# Varying a nanobody against an archaeal PIN domain protein

The target was a PIN domain-containing protein from Candidatus Bathyarchaeota archaeon.

Target sequence: MNGKSVYLDTSSLLKRYLEEKGSQVVDKVYEESEKGNIKAVFSIWNVGEALGVLDRYRRRNLLSSEDFDTAVKGLISESMKMSRLGSMEILPISSTSLVESWLLVLKHQIYVADALQISSSKESQCTLFLGADSKLIQAAIKEKLNAVNIETEPQDAINLLNSV

Starting nanobody (each chain numbered sequentially): QVQLQESGGGLVQAGGSLRLSCAASGSISNIKLMGWYRQAPGKEREFVATIVSVDITKYADSVKGRFTISRDNAKNTVYLQMNSLKPEDTAVYYCAVSRRSIVLSVSDLAYWGQGTQVTVSS

Modelled complex:
């Protein structure tokens, strides 16, 4: 039986390194993962998207170059550390998940990157899916994932994290 | 849960000085950023100064050269030394903290003190 696995979408992942609405939920995920109570999960694709968002913030002067470097180093070094310790799983893009994501694009009329997050969560048998985009969350719910928007329902996410 | 207690506010004449303190207590550990923000009557809360670690500081342009932020990590306490005070510095000053070193907007901060009044008379 798999332990409790919690999928973080790109926007949730970034809330670990940027103070934003819902950051306290992501802190709880990382804290419980370090205790061994759950495993944090995301795709290698999410890393690329996160880097793109951080770079766009820097180019738009929302982040200084120093803050950009800090966030990028934090994302990479913490993810590698937690992965080595077994607290985190960074999923490769499998052929199975990729093909399923194509079907999800057609079924839900969502971008393939969003669909890939859903198919990756299903492949990894994640018990909770955390995000901040309503369309992604709705699609995930329709795919029978236990999905919560951490910006609008942060207490619901906390409650689910506590209930294992 | 974090409790923040500001102190050191009061009435001072223009050109004078005040030193604000804010002690953080409670269950939160690993506070990376501590900062000061202020809200004048009828205005939105605005950034004044932040400190990450012991020496990575940022200041609003309006206070550069006059205000100095510092911290004592053993006491989880942040200080704001305010020199050459002007009437336009009159505001409620709030302490805030974050477990992150990066805050994009004042509205994103979750942990705030109750505020201390600073009034600068001409």
């Amino acid at each position: 039986m798999n332990g409790k696995s919690v999928y973080l979408d790109t926007s949730s992942l970034l809330k670990r390194y940027l103070e934003e609405k819902g950051s306290q939920v992501v802190d709880k995920v990382y804290e419980e993962s370090e205790k061994g109570n759950i495993k944090a999960v995301f795709s290698i694709w999410n890393v690329g998207e996160a880097l793109g968002v951080l770079d766009r913030y820097r180019r738009r002067n929302l982040l200084s170059s120093e803050d950009f470097d800090t966030a990028v180093k934090g994302l990479i070094s913490e993810s590698m550390k937690m992965s080595r310790l077994g607290s985190m799983e960074i999923l490769p893009i499998s052929s199975t998940s990729l093909v399923e994501s194509w079907l999800l694009v057609l079924k839900h009329q969502i971008y393939v990157a969003d669909a890939l997050q859903i198919s990756s969560s299903k492949e990894s048998q994640c018990t909770l899916f955390l995000g901040a985009d309503s369309k992604l969350i709705q699609a995930a719910i329709k795919e029978k994932l236990n999905a919560v928007n951490i910006e609008t329902e942060p207490q619901d996410a906390i409650n689910l994290l506590n209930s294992v | 849960q974090v409790q923040l207690q500001e102190s050191g506010g009061g009435l001072v004449q223009a050109g004078g000085s005040l030193r604000l303190s804010c002690a953080a207590s409670g269950s939160i550990s690993n506070i990376k950023l501590m900062g000061w923000y202020r809200q004048a009557p009828g205005k939105e809360r605005e950034f004044v100064a932040t400190i990450v670690s012991v020496d990575i500081t940022k200041y609003a342009d309006s206070v550069k050269g006059r205000f100095t932020i510092s911290r004592d990590n053993a006491k989880n306490t942040v200080y704001l030394q305010m020199n050459s005070l002007k009437p336009e510095d009159t505001a409620v000053y709030y302490c805030a903290v974050s477990r992150r070193s990066i805050v994009l907007s004042v509205s994103d901060l979750a942990y705030w003190g109750q505020g201390t009044q600073v009034t600068v008379s001409s």

All structures and binding effects described here came from computation rather than measurement.

## 1. R100L

In the binder's CDR3, Arg100 packed against target residues Arg16 through Glu19, hydrogen-bonded to the backbone of Lys15 and Arg16, and formed salt bridges with Glu19 and Asp27. Our model estimated that R100L greatly diminished binding. No reliable complex emerged, probably because leucine could offer packing but none of the polar bonds.

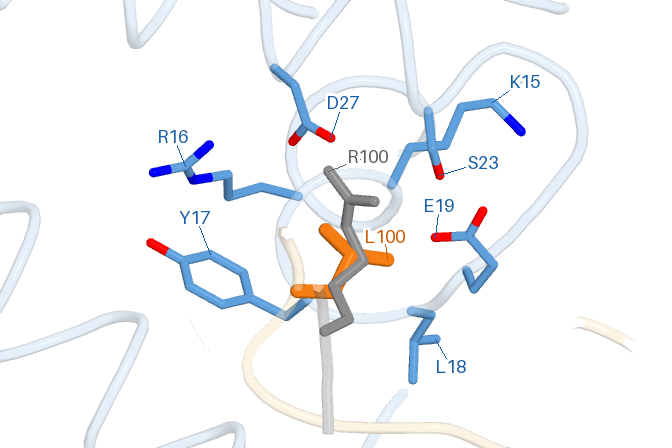
R100L beside target Lys15 through Glu19 and Asp27, with the old side chain gray, the new one orange and target residues blue. Each close-up shows one of several predicted models, with close polar atoms joined by dashes; the description keeps to bonds found in a majority of the models.

## 2. R100N+L104S+D108N

Besides Arg100, this variant replaced CDR3 residues Leu104, which rested on target Tyr57 and Leu63, and Asp108, which lay against target Glu20. Its predicted affinity trailed far behind that of the starting design, and its position on the target was uncertain. Asparagine may have been too short to reach Asp27, and serine too small to cover the hydrophobic patch, but these effects could not be separated.

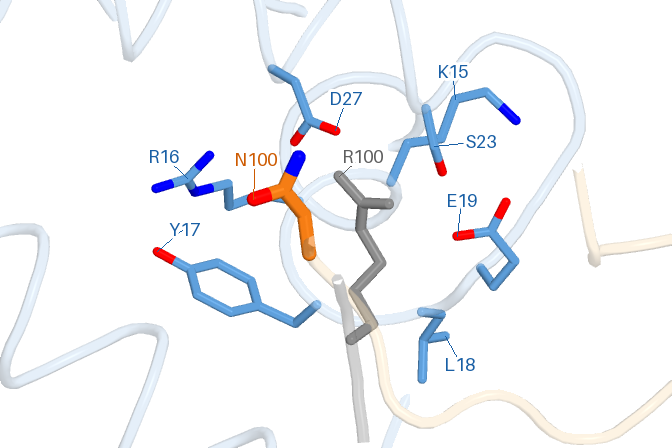
R100N near target Lys15 through Glu19 and Asp27, with the variant overlaid on the earlier design's pose.

## 3. S101L+I102V+A110P

Within CDR3, Ser101 grazed target Thr70 and Ala110 grazed Glu19. Binder Ile102 packed against target Leu18, Asp67 and Ala71, and paired its backbone with that of Glu19. With these mutations, the binder was expected to grip far more loosely than the best design so far. No dependable pose was found. Shortening the well-packed isoleucine was a plausible cause, although it was not tested alone.

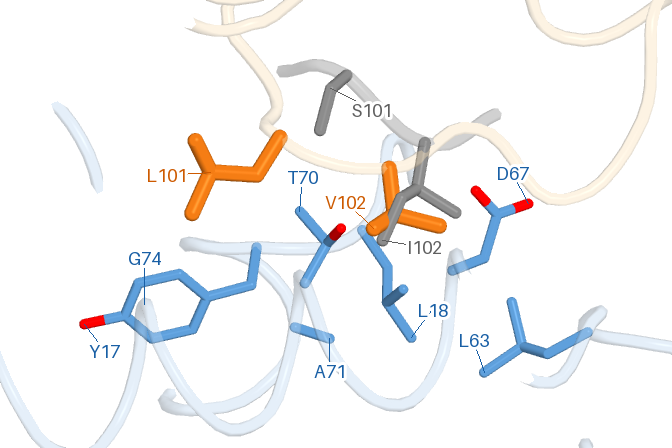
I102V and S101L near target Leu18, Asp67, Thr70 and Ala71.

## 4. S98Y

Ser98 of CDR3 sat against Glu19, in a target loop, and hydrogen-bonded to it. If tested, S98Y was predicted to come out far behind the best design so far. The variant could not be placed with confidence. Tyrosine kept a hydroxyl group, but its ring presumably crowded the site and held that group too far out.

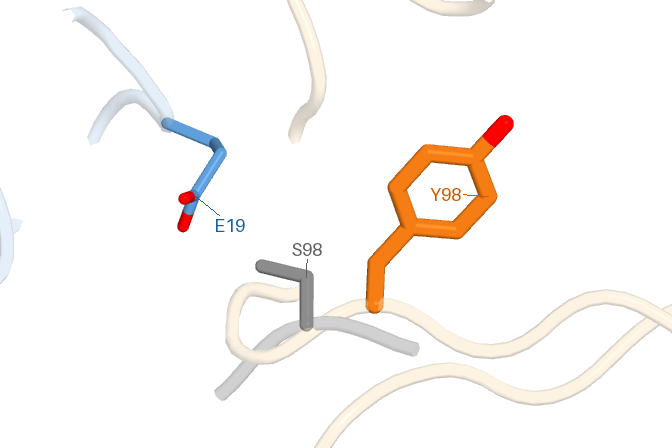
S98Y beside target Glu19.

## 5. R99Y

Arg99 of CDR3 formed a salt bridge with Asp27 on a target helix. The modeled complex suggested that R99Y left binding about the same, and the starting design was retained. Tyr99 only brushed target Glu19, so the lost salt bridge had apparently contributed little.

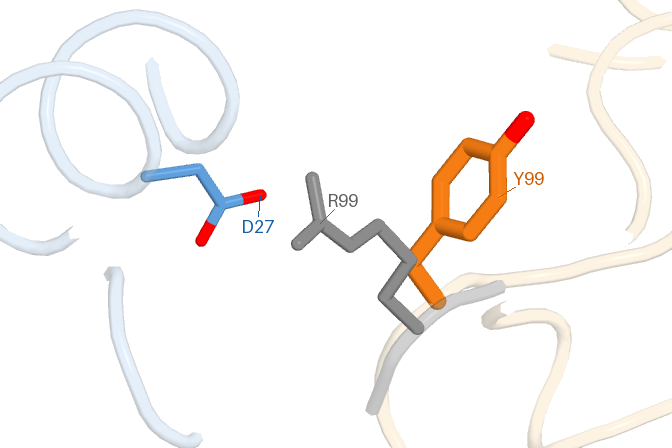
R99Y near target Asp27.

## 6. S98R+R100N+I102R

This variant replaced the binder's Ser98, Arg100 and Ile102, all of which bonded to target Glu19. Our model estimated that the combination sharply reduced binding, and it gave no credible pose. Extra positive charge near an acidic residue evidently did not compensate, perhaps because each new side chain was the wrong size for its site.

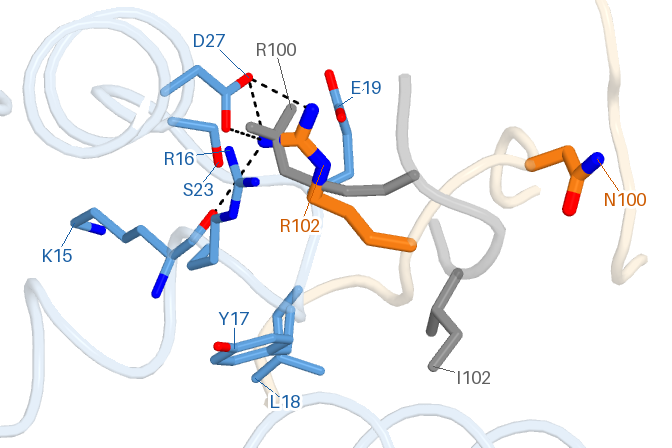
I102R and R100N near target Lys15 through Glu19 and Asp27.

## 7. I102Y

The binder's Ile102 lay among target Leu18, Asp67 and Ala71. The predicted affinity conferred by I102Y fell far below that of the best design so far. No trustworthy complex formed. The broad ring probably did not fit between the target's loop and helix, and may have displaced the backbone from Glu19.

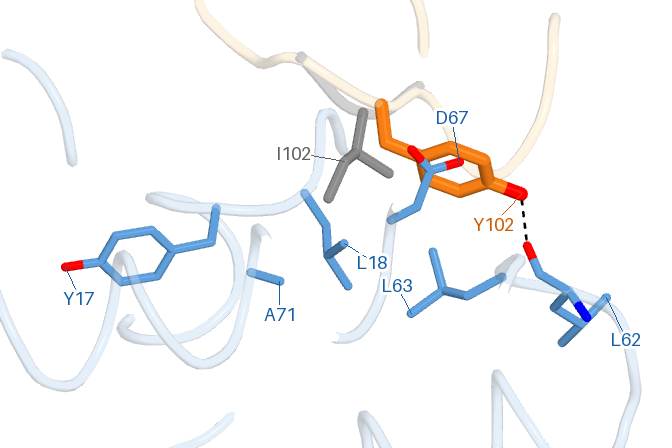
I102Y among target Tyr17, Leu18, Leu63, Asp67 and Ala71.

## 8. V54K+R100Q+S101L

Val54 of CDR2 had no lasting target contact. In CDR3, Arg100 bridged to target Glu19 and Asp27 but lay near the like-charged Arg16, while Ser101 skimmed Thr70. Once these mutations were made, the binder was predicted to grip more tightly, and all three were carried forward.

Gln100 still packed against target Arg16 through Glu19 and hydrogen-bonded to Asp27 and the Lys15 backbone. Binder Leu101 packed on target Thr70, and both Leu101 and Ile102 gained backbone hydrogen bonds with target Tyr17. Lys54 made no steady contact. Elsewhere, the binder's Arg99 lost its salt bridge, Ile102 left Ala71, Val103 left Glu19, and Lys32 approached the target's Arg16.

Glutamine plausibly preserved polar reach while easing repulsion, and the backbone pairing may have steadied CDR3. No single mutation could be credited.

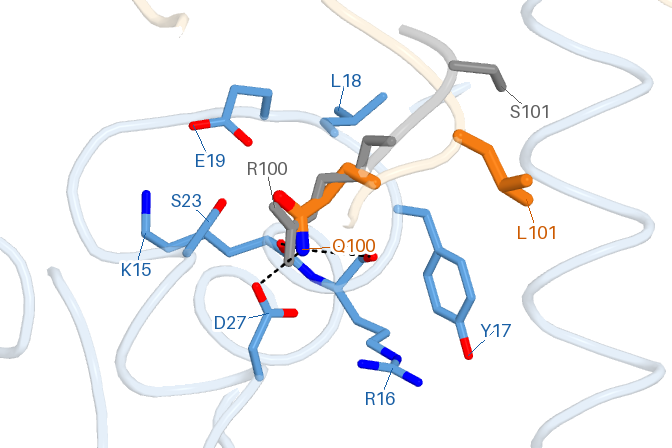
R100Q and S101L near target Lys15 through Glu19 and Asp27.

## 9. A110P

Ala110, late in CDR3, made only glancing contact with target Glu19. A110P was predicted to come out ahead of the best design so far, and it was kept. Pro110 packed on Glu19, although binder Gln100 lost its hydrogen bond to the target's Lys15 backbone. The ring probably added contact surface and stiffened the loop. With S101L and A110P both accepted, I102V became the likeliest source of the loss in variant 3, though the background had changed.

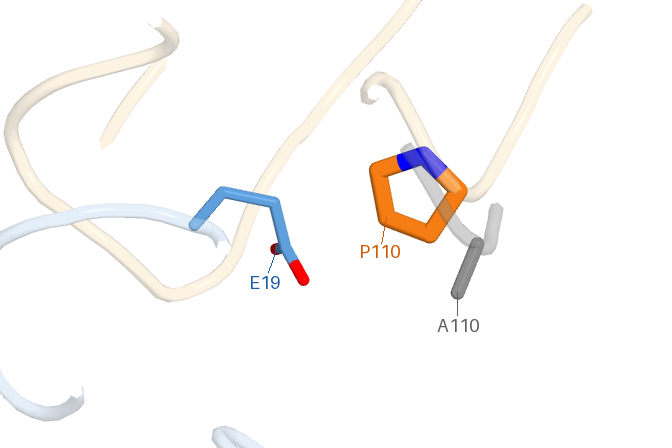
A110P beside target Glu19.

## 10. K58R+Q100Y+I102F

Lys58 of CDR2 formed a salt bridge with target Asp67. Binder Gln100 hydrogen-bonded to target Asp27, and Ile102 now packed on Leu18, Asp67 and Thr70. Modeling suggested that these mutations greatly loosened binding relative to the best design so far. The pose was unresolved. Arginine preserved the charge at 58, so the aromatic rings were likelier causes, in keeping with I102Y.

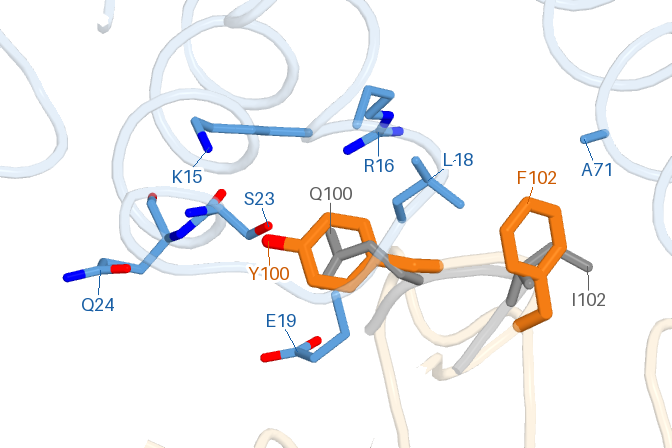
Q100Y and I102F near target Lys15, Arg16, Leu18, Glu19 and Ala71.

## 11. I56V+Q100R+D108E

Ile56 of CDR2 lightly touched target Thr70, and Asp108 of CDR3 lightly touched Glu19. Binder Gln100, bonded to target Asp27, reverted to arginine. Our model estimated that this variant bound much more weakly than the best design so far, with no reliable pose. Arginine had been accommodated in the starting design but may have suited the altered loop less well. A longer acidic side chain near Glu19 could also have been responsible.

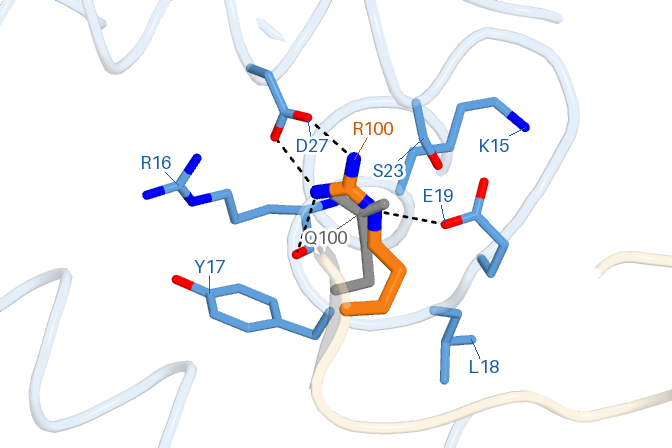
Q100R near target Lys15 through Glu19 and Asp27.

## 12. R99E

By this stage, the binder's Arg99 only skirted target Glu19 and Asp27. The computed affinity conferred by R99E lagged far behind that of the best design so far, and no convincing complex was obtained. Since neutral tyrosine had been tolerated earlier, repulsion from these acidic residues was a likelier explanation than the loss of arginine.

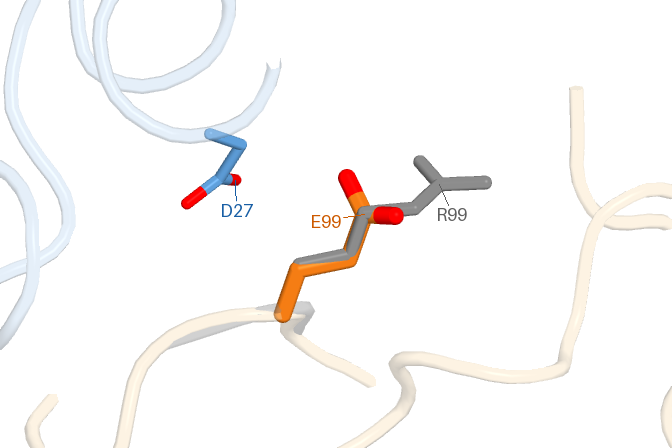
R99E near target Asp27.

## 13. D108F

The binder's Asp108 sat at the edge of the interface, just reaching target Glu19. With D108F, the binder was expected to grip more loosely than the best design so far. Phe108 packed on target Glu19 and Glu20, and binder Leu104 also met Glu20. The added contact did not help, perhaps because it shielded charged groups from water without giving them polar partners.

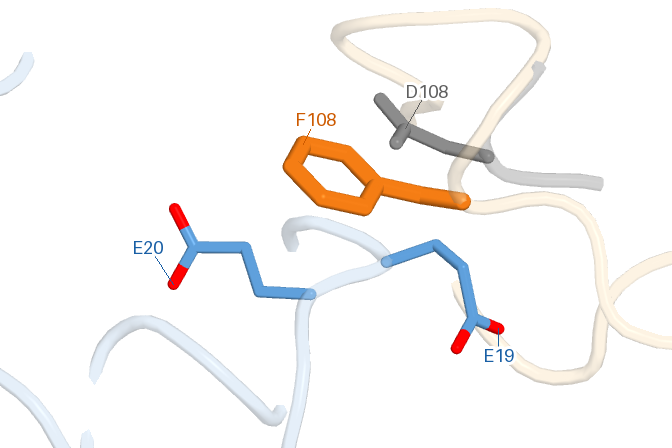
D108F beside target Glu19 and Glu20.

## 14. L109F

Leu109 of CDR3 had no persistent contact with the target. L109F was predicted to outperform the best design so far, and it was carried forward. Phe109 also stayed clear of the target, but binder Val103 regained its packing on target Glu19. Direct contacts did not explain the gain; the ring may have supported the loop from within.

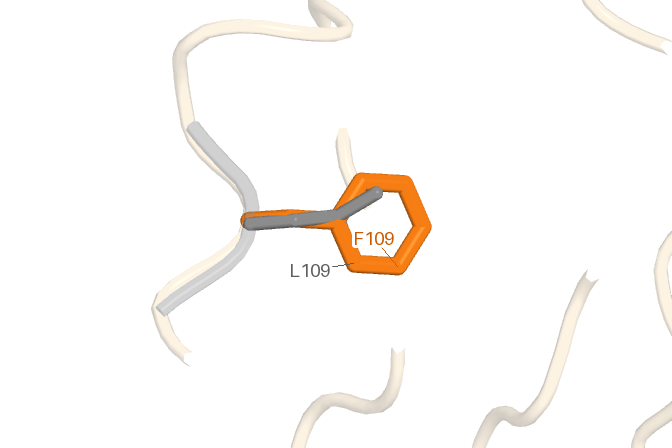
L109F, with no target residue close enough to be drawn.

## 15. L104G

Leu104 of CDR3 covered target Tyr57 and Leu63. The model suggested that L104G greatly loosened binding compared with the best design so far. It produced no well-defined pose. Glycine probably gave up the hydrophobic contact and made the loop more flexible, consistent with the loss in the variant containing L104S.

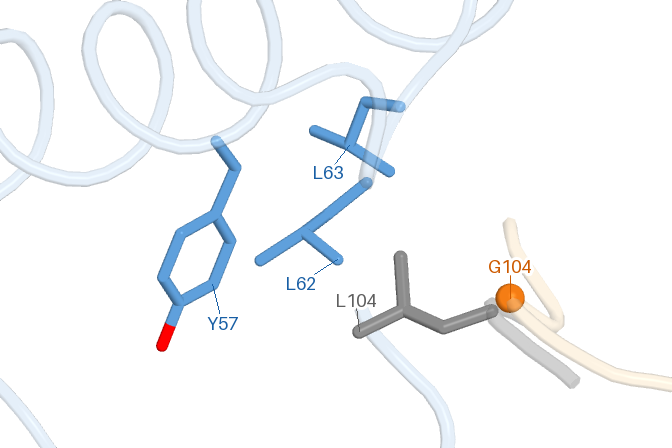
L104G near target Tyr57, Leu62 and Leu63.

## What the predictions favored

The best design overall carried V54K+R100Q+S101L+L109F+A110P. It was predicted to bind far better than the starting nanobody, and its interface was modeled with confidence.

Final sequence: QVQLQESGGGLVQAGGSLRLSCAASGSISNIKLMGWYRQAPGKEREFVATIVSKDITKYADSVKGRFTISRDNAKNTVYLQMNSLKPEDTAVYYCAVSRQLIVLSVSDFPYWGQGTQVTVSS

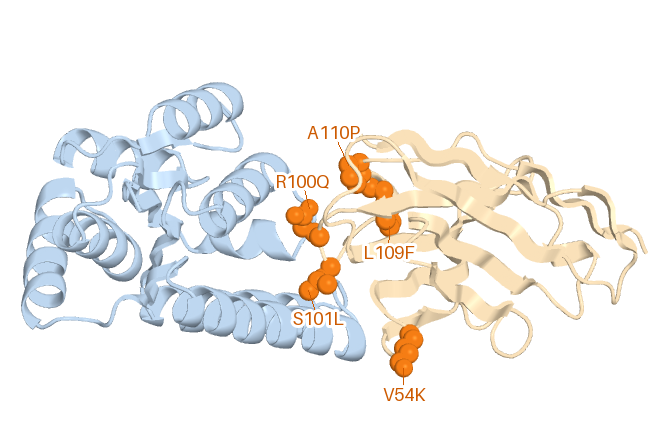
The whole final complex, with the target pale blue, the binder pale orange and side chains that differ from the start as orange spheres.

The predictions favored a CDR3 laid along target Arg16 through Glu19, with binder residues 101 and 102 pairing backbone to backbone with the target. Position 100 appeared to need a long polar side chain able to reach target Asp27, with glutamine in the best design. Small Ser98 and Pro110 both met target Glu19, while Phe109 seemed to help indirectly. Aliphatic side chains supplied further packing: Leu101 on target Thr70, Ile102 on Leu18, Asp67 and Thr70, and Leu104 on Tyr57 and Leu63. From CDR2, Lys58 paired with target Asp67, though its contribution was never isolated.

The predictions argued against bulk at binder position 98, negative charge at 99, leucine at 100, aromatic rings at 102 or 108, and removal of the side chain at 104.